# A nanobody against the sulfur carrier protein ThiS

ThiS is a small sulfur carrier protein of thiamine biosynthesis, here from Paraglaciecola sp. The site addressed was a largely helical surface, bordered by loops, that mixed charged and nonpolar side chains.

Target sequence: MITVYFNSQPLSVPADTNLRDILALVATTQQSHEAFANVAAVVNECIVPKSQWPHYQCQASDNIELFAAVAGG

Starting nanobody: QVQLVESGGGPVEAGGSLRLSCAASGRTSSIDYMAWFRQAPGKEREFLSVLSWRLGVASIADSVKGRFTMSRDPAKITVYLQMNGLKPEDTAVYYCAAERPGDGYPLFSESEFDDWGQGTQVTVSS

The predicted pose of the binder on its target:
């Protein structure tokens, strides 16, 4: 088990957890599923593209943040 | 295509327990996540839990946390929903669903799951 931080809250997850797994594990309500449809993921202040979510292996103390993606003007 | 067959539903008295099973067959090597949903009469389908097949770990919806748990048996390619402290409000058809790998964040609404079982009825009497 390692500890990562999702929006500043600690999560204890298996050591081989990837970023997509994190997002699946934190989606505990029906509303959060829809809110996560168009999000950008930032790990340690670096954007991780959606295509890389299943390939980014989380490390202890990673700081993971989600941001809503908005249509640009 | 993945075929999903739920079992283990039935009548149960309030305060009782049931364990539902969902056996997967077909192209099961492409399963990424499995989930349980339920639908009570006249209500929308409600998300209950999701399991990462690769990790064997699950999360549970806040509405049933502490009473329901999800687990798997990889040898049988089967997931389970253990339901304790059942209440009449838990009366519903319970569905198993499977998501294959896709692009981006997995959404656990019913529209994001590719394959569904036929459902199993759980009826909780007082």
């Amino acid at each position: 088990m390692i500890t990562v931080y999702f929006n500043s809250q600690p999560l204890s997850v298996p050591a081989d957890t990837n970023l997509r797994d994190i997002l699946a594990l934190v989606a505990t309500t029906q509303q959060s599923h829809e809110a996560f449809a168009n999000v950008a993921a930032v790990v340690n202040e670096c954007i991780v593209p959606k295509s890389q979510w299943p390939h980014y292996q989380c490390q202890a103390s990673d700081n993971i943040e989600l941001f809503a993606a908005v249509a640009g003007g | 295509q993945v075929q999903l067959v739920e079992s283990g539903g039935g009548p149960v008295e309030a305060g009782g327990s049931l364990r539902l099973s969902c056996a997967a067959s077909g192209r099961t090597s492409s399963i990424d996540y499995m989930a349980w949903f339920r639908q009570a009469p006249g209500k929308e389908r409600e998300f209950l839990s999701v399991l990462s097949w690769r990790l064997g770990v699950a999360s549970i919806a806040d509405s049933v946390k502490g009473r329901f748990t999800m687990s798997r048996d990889p040898a049988k390619i089967t997931v389970y929903l253990q339901m304790n402290g059942l209440k009449p409000e838990d009366t519903a058809v319970y569905y198993c669903a499977a998501e294959r790998p896709g692009d981006g964040y997995p959404l656990f609404s019913e529209s994001e799951f590719d394959d569904w079982g036929q459902g199993t009825q759980v009826t909780v009497s007082s």

All structures and effects on binding were computed rather than measured. Residues are numbered sequentially along each chain, not by an antibody scheme.

At the start, the binder's Y33, in the first binding loop (CDR1), lay against target R20, D21 and A24. CDR2 met the target between P14 and L25, while CDR3 reached target R20, H33, F36 and W53. Each round mutated the working design, the best found up to that point, and mutations were carried forward only where stated.

## Round 1: F to H at position 108

The mutation evaluated was F to H at position 108, and the variant was predicted to bind about as tightly as the working design. In CDR3, phenylalanine had touched target A24, A27 and H33. Histidine lost target H33 but hydrogen-bonded to the backbone of A24 and T28, apparently an even trade.

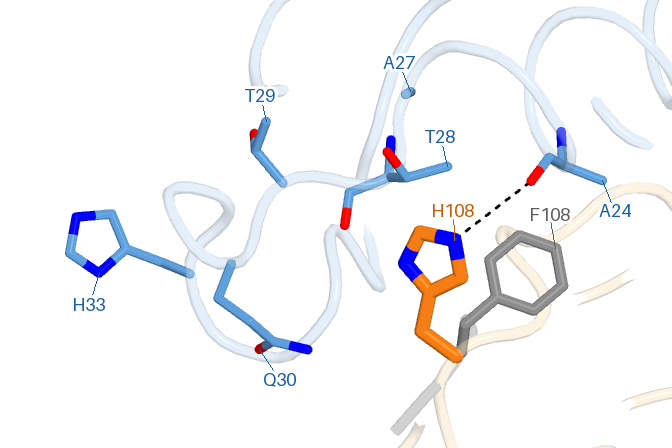
F (gray) to H (orange) at position 108, with target A24, A27, T28 and H33 in blue. These views use one predicted model apiece and draw its polar contacts as dashes; the description keeps to bonds found in a majority of the models.

## Round 2: R to E at position 54

The predicted effect of R to E at position 54 on binding was detrimental. This CDR2 arginine had formed salt bridges with target D16 and D21. The variant could not be placed reliably, but repulsion between glutamate and those acids was a likely cause.

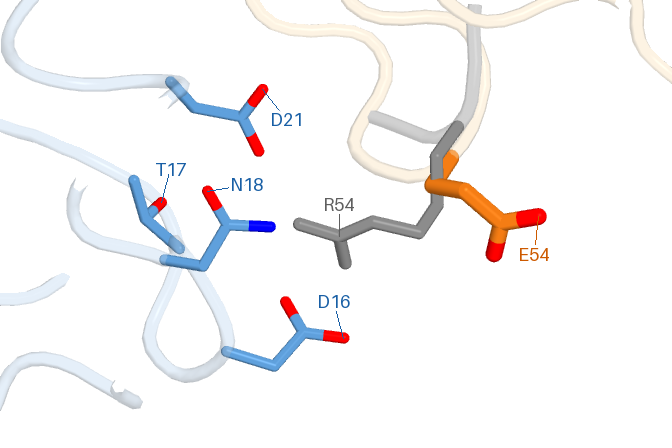
R to E at position 54, beside target D16 and D21.

## Round 3: Y to F at position 105, L to T at 107, S to D at 109

Here three CDR3 mutations were examined together, and predicted binding was diminished. Binder Y105 had rested on target W53 and binder L107 on target H33 and F36, while the binder's S109 backbone bonded to target H33. No dependable pose emerged, and no single mutation could be blamed.

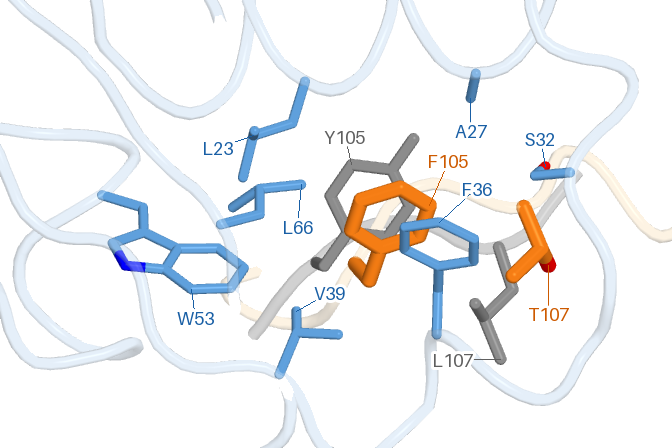
Y to F at position 105 and L to T at 107, near target F36 and W53.

## Round 4: L to I at position 55

With L to I at position 55, computed binding strength stayed about level. Isoleucine kept this CDR2 position's contacts with target D16, T17 and D21 and added P14, a gain perhaps offset by binder L107 leaving target H33.

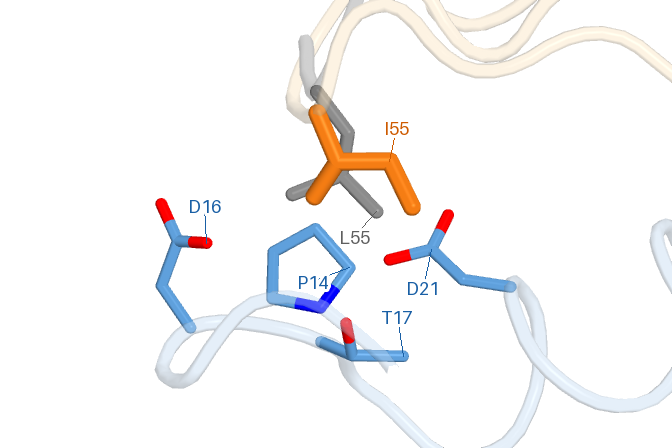
L to I at position 55, with target P14, D16, T17 and D21.

## Round 5: G to N at position 102, L to H at 107, F to H at 108

These three CDR3 mutations gave a far tighter predicted binder than the working design, and all were carried forward. Where glycine had grazed target R20, asparagine hydrogen-bonded to it through backbone and side chain. Binder H107 traded leucine's contact with target F36 for hydrogen bonds to target Q31 and H33, and binder H108 bonded to the target's A24 backbone. Binder E112 also replaced D32 as a salt-bridge partner of target R20.

Richer hydrogen bonding plausibly helped, but the credit belonged to the set. Only the mutation at 108 had been tried alone, to little effect.

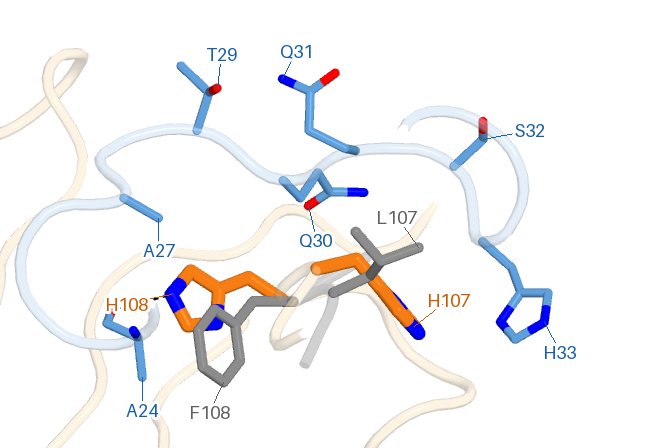
L to H at position 107 and F to H at 108, with target A24, Q31 and H33.

## Round 6: S to R at position 109

The computed effect of S to R at position 109 was unfavorable. Serine in CDR3 had only brushed target Q30 and Q31, whereas arginine formed a salt bridge with target E34. However, binder E112 lost target R20 and binder D103 lost target P54, which may have outweighed the new pairing.

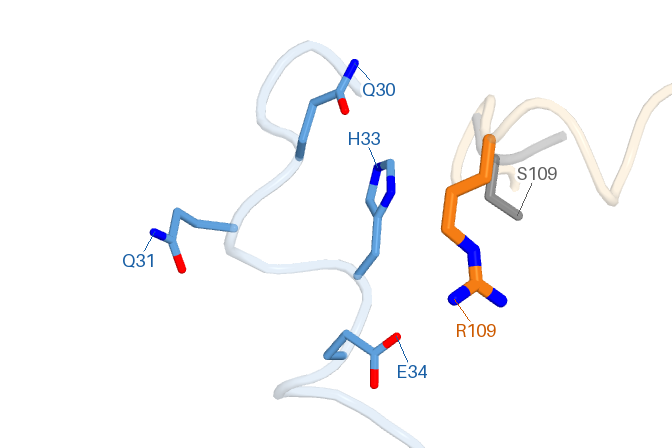
S to R at position 109, near target Q30, Q31 and E34.

## Round 7: S to I at position 52

Here S to I at position 52 was examined. It enhanced predicted binding and was kept. The small CDR2 serine had scarcely reached target D21, while isoleucine lay against both D21 and L25, probably filling spare room. Binder Y33 also gained hydrogen bonds to target R20 and D21, although binder R54 lost its salt bridge to target D16.

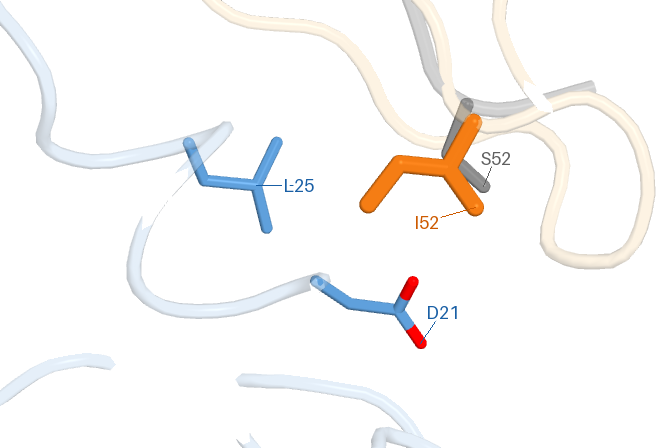
S to I at position 52, with target D21 and L25.

## Round 8: R to S at position 54, P to I at 106, H to T at 107

For this triple variant, predicted binding strength shrank sharply. Binder R54 had engaged target D16 and D21, and binder P106 had lain on target R20, L23 and A24. Binder H107 by then had no stable contact. The first two mutations were thus the likelier culprits, though none was isolated and the variant's pose was uncertain.

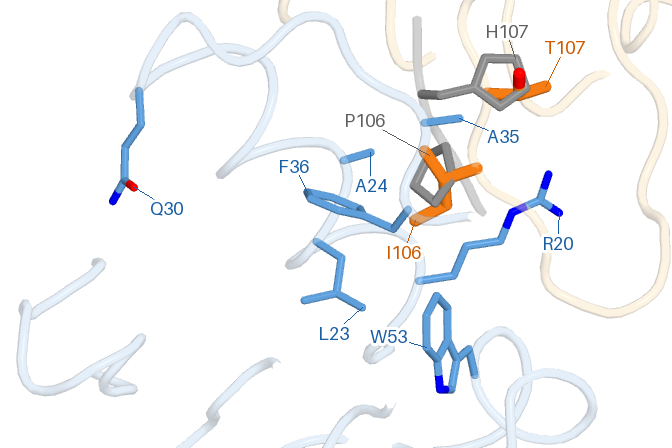
P to I at position 106 and H to T at 107, near target R20, L23, A24 and F36.

## Round 9: L to I at position 55

L to I at position 55 was evaluated again, and it gave a looser predicted binder than the working design. The side chain exchanged target D16 for D21, and binder Y33 lost packing and a hydrogen bond with target R20. A mutation that had been neutral earlier thus seemed to depend on its surroundings.

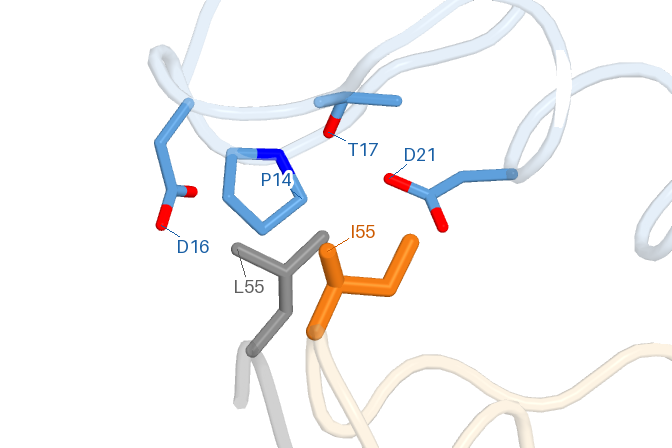
L to I at position 55, beside target P14, D16, T17 and D21.

## Round 10: G to I at position 104

The modelled effect of G to I at position 104 was strongly detrimental. The CDR3 glycine had hydrogen-bonded through its backbone to target R20, which isoleucine merely skimmed, and binder E112 lost its salt bridge to the same arginine. A side chain branched so near the backbone may have distorted the loop.

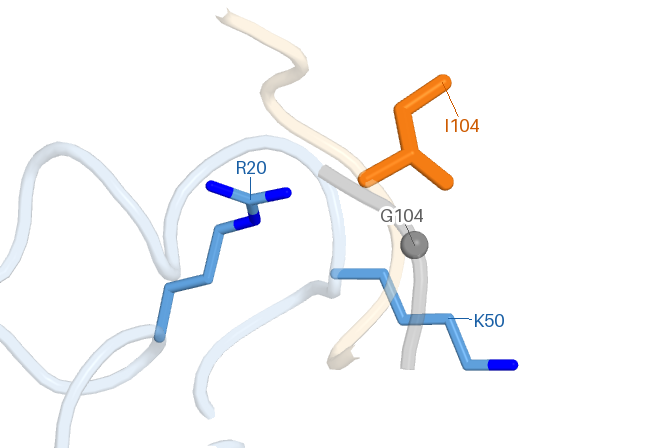
G to I at position 104, with target R20 and K50.

## Round 11: Y to F at position 33

Here Y to F at position 33 was examined, and predicted binding was greatly diminished. The ring still touched target R20 and A24, but tyrosine's hydrogen bonds to R20 and D21 vanished and the binder shifted. Since only a hydroxyl had been removed, that group appeared to anchor the pose.

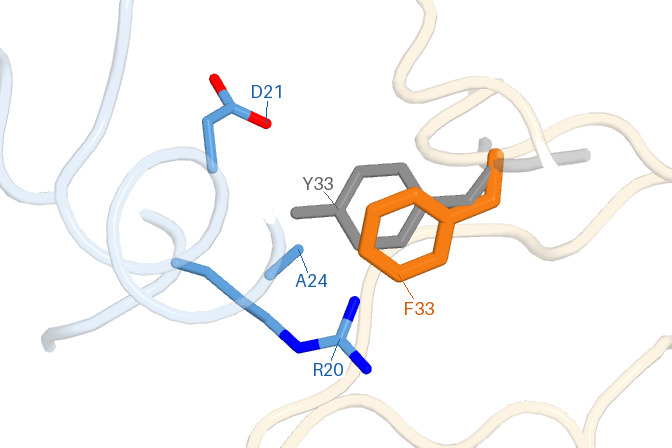
Y to F at position 33, with target R20, D21 and A24.

## Round 12: P to F at position 106

With P to F at position 106, computed binding strength fell steeply. Phenylalanine retained proline's contacts with target R20 and A24 but not L23, and binder N102 lost its backbone bond to target R20. The compact, rigid proline probably held CDR3 in a shape that suited the helix.

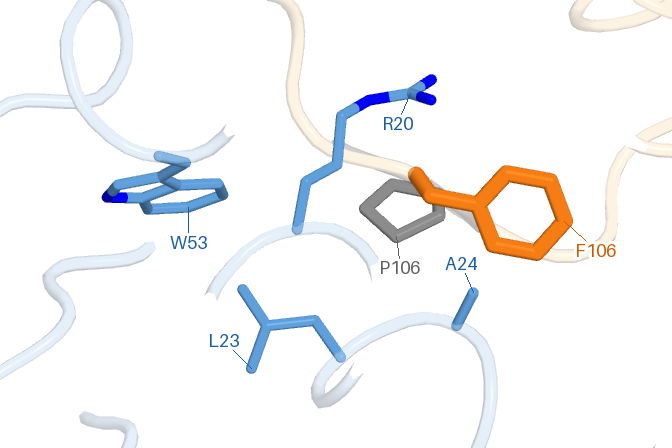
P to F at position 106, among target R20, L23, A24 and W53.

## Round 13: Y to V at position 33, N to Y at 102, G to Q at 104

This combination gave a far looser predicted binder than the working design. All three original residues had hydrogen-bonded to target R20. Afterwards binder V33 had no lasting contact, and Y102 and Q104 hardly reached that arginine. The loss of this network likely mattered, though each mutation's share was unknown.

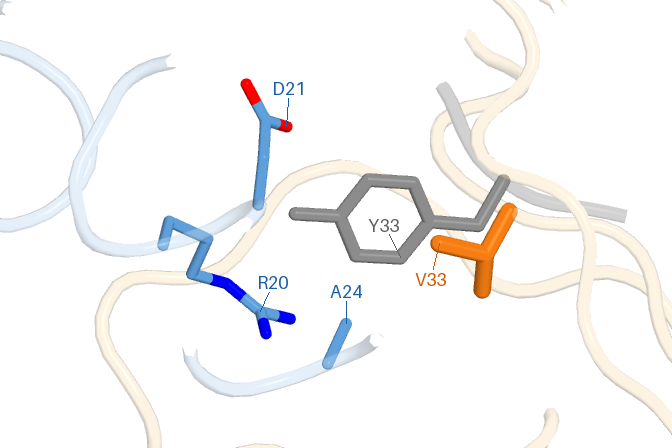
Y to V at position 33, near target R20, D21 and A24.

## Round 14: G to R at position 104

The predicted effect of G to R at position 104 was favorable, and the mutation joined the working design. Unlike isoleucine, arginine preserved the backbone hydrogen bond to target R20, so glycine was evidently not required. The contacts did not explain the gain: none was added, and binder P106 drew away from target R20.

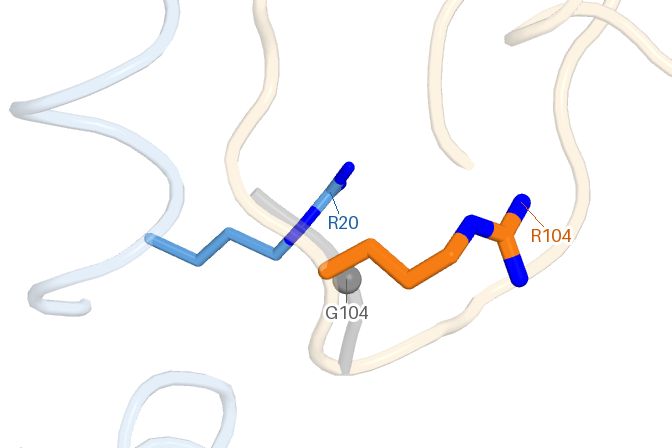
G to R at position 104, beside target R20.

## Round 15: Y to R at position 33

Here Y to R at position 33 was examined, and modelled binding was much weakened. Of tyrosine's contacts with target R20, D21 and A24, arginine kept only the last. Hydrogen-bonding capacity alone seemed insufficient, and a positive charge beside target R20 may have added a penalty.

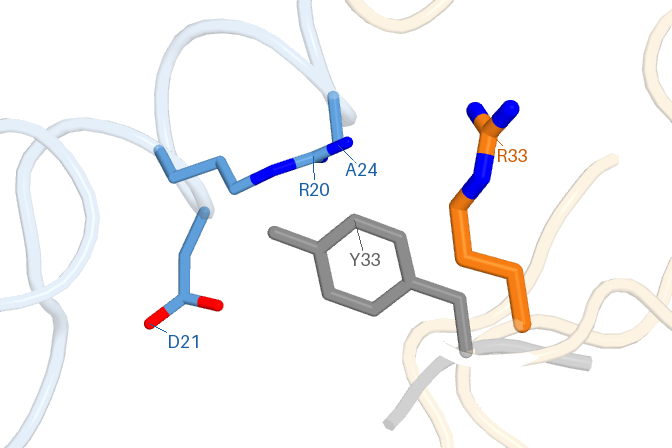
Y to R at position 33, with target R20, D21 and A24.

## Round 16: V to I at position 57

With V to I at position 57, predicted binding strength persisted at about the same level. Both residues joined CDR2 to the nonpolar target residues P14 and L25. The extra carbon found no new partner, and valine stayed.

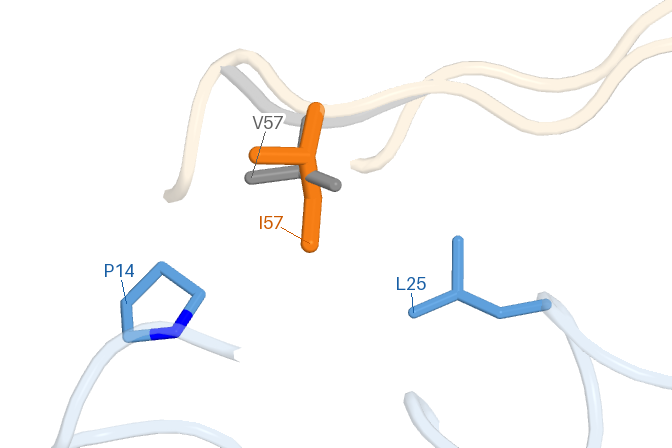
V to I at position 57, with target P14 and L25.

## Round 17: I to L at position 52, D to A at 103, S to I at 111

Evaluated together, these mutations gave a much looser predicted binder than the working design. Binder I52 had rested on target D21 and L25 and binder D103 on target S51 and P54, while binder S111 only grazed target H33. Without a trustworthy pose or separate variants, the cause remained open.

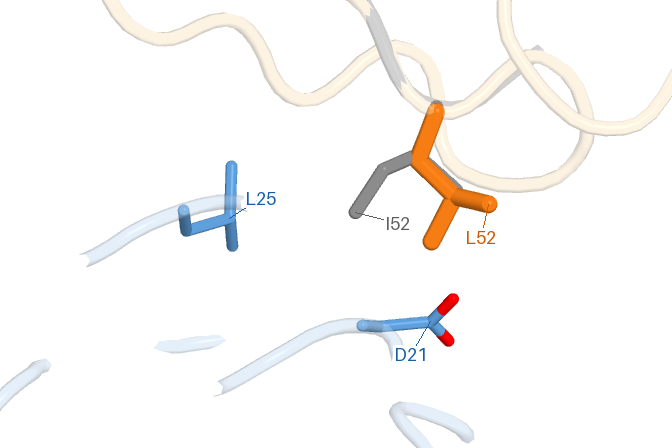
I to L at position 52, with the variant laid onto the earlier design's pose beside target D21 and L25.

## Round 18: L to I at position 55, E to D at 99, S to R at 109

The joint effect on predicted binding was severely detrimental. Binder E99 in CDR3 had formed a salt bridge with target R20, which aspartate lost, perhaps for lack of reach. Binder I55 again exchanged target D16 for D21, position 109 had no stable contact before or after, and binder Y33 lost its bonds to the target backbone. The mutations at 55 and 109 had each been unfavorable before, so aspartate could not take sole blame.

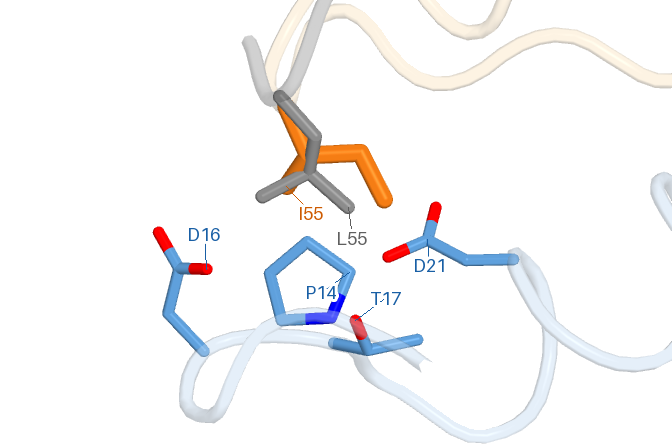
L to I at position 55, near target P14, D16, T17 and D21.

## The final design

The best design was that of round 14, predicted to bind far better than the start, with a confidently modelled interface. It carried S to I at position 52, G to N at 102, G to R at 104, L to H at 107 and F to H at 108.

Final sequence: QVQLVESGGGPVEAGGSLRLSCAASGRTSSIDYMAWFRQAPGKEREFLSVLIWRLGVASIADSVKGRFTMSRDPAKITVYLQMNGLKPEDTAVYYCAAERPNDRYPHHSESEFDDWGQGTQVTVSS

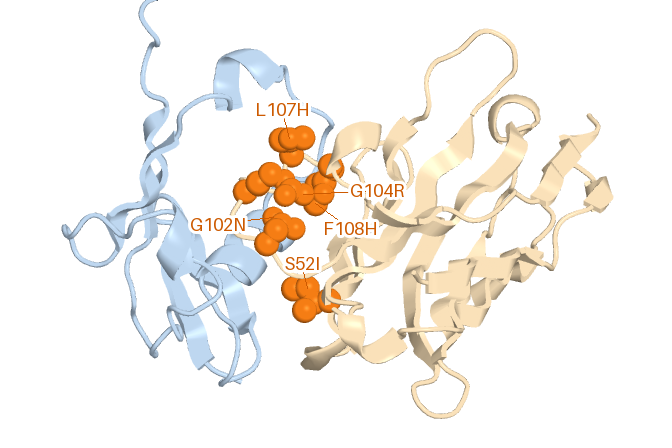
The whole final complex, with the target pale blue, the binder pale orange and the side chains that differ from the start as orange spheres.

## What ThiS wants from a binder

The predictions favored a binder organized around target R20 and D21. Binder Y33 engaged both with its ring and hydroxyl. Target R20 was further held by salt bridges from binder E99 and E112 and by hydrogen bonds from binder N102 and the R104 backbone, while target D21 paired with the positive binder R54.

Around this polar center, the models favored aliphatic side chains at binder positions 52, 55 and 57, over a patch that included target P14 and L25. In CDR3, proline at 106 fitted target L23 and A24, and the aromatic Y105 met target L23, F36, W53 and L66. Histidines at binder positions 107 and 108 were favored only as part of a set.

The predictions argued against replacing binder Y33, and against an acid at 54, isoleucine at 104, a bulky ring at 106 or arginine at 109. Isoleucine at 55 was at best neutral. New contacts at the rim were not expected to pay when they disturbed the network around target R20.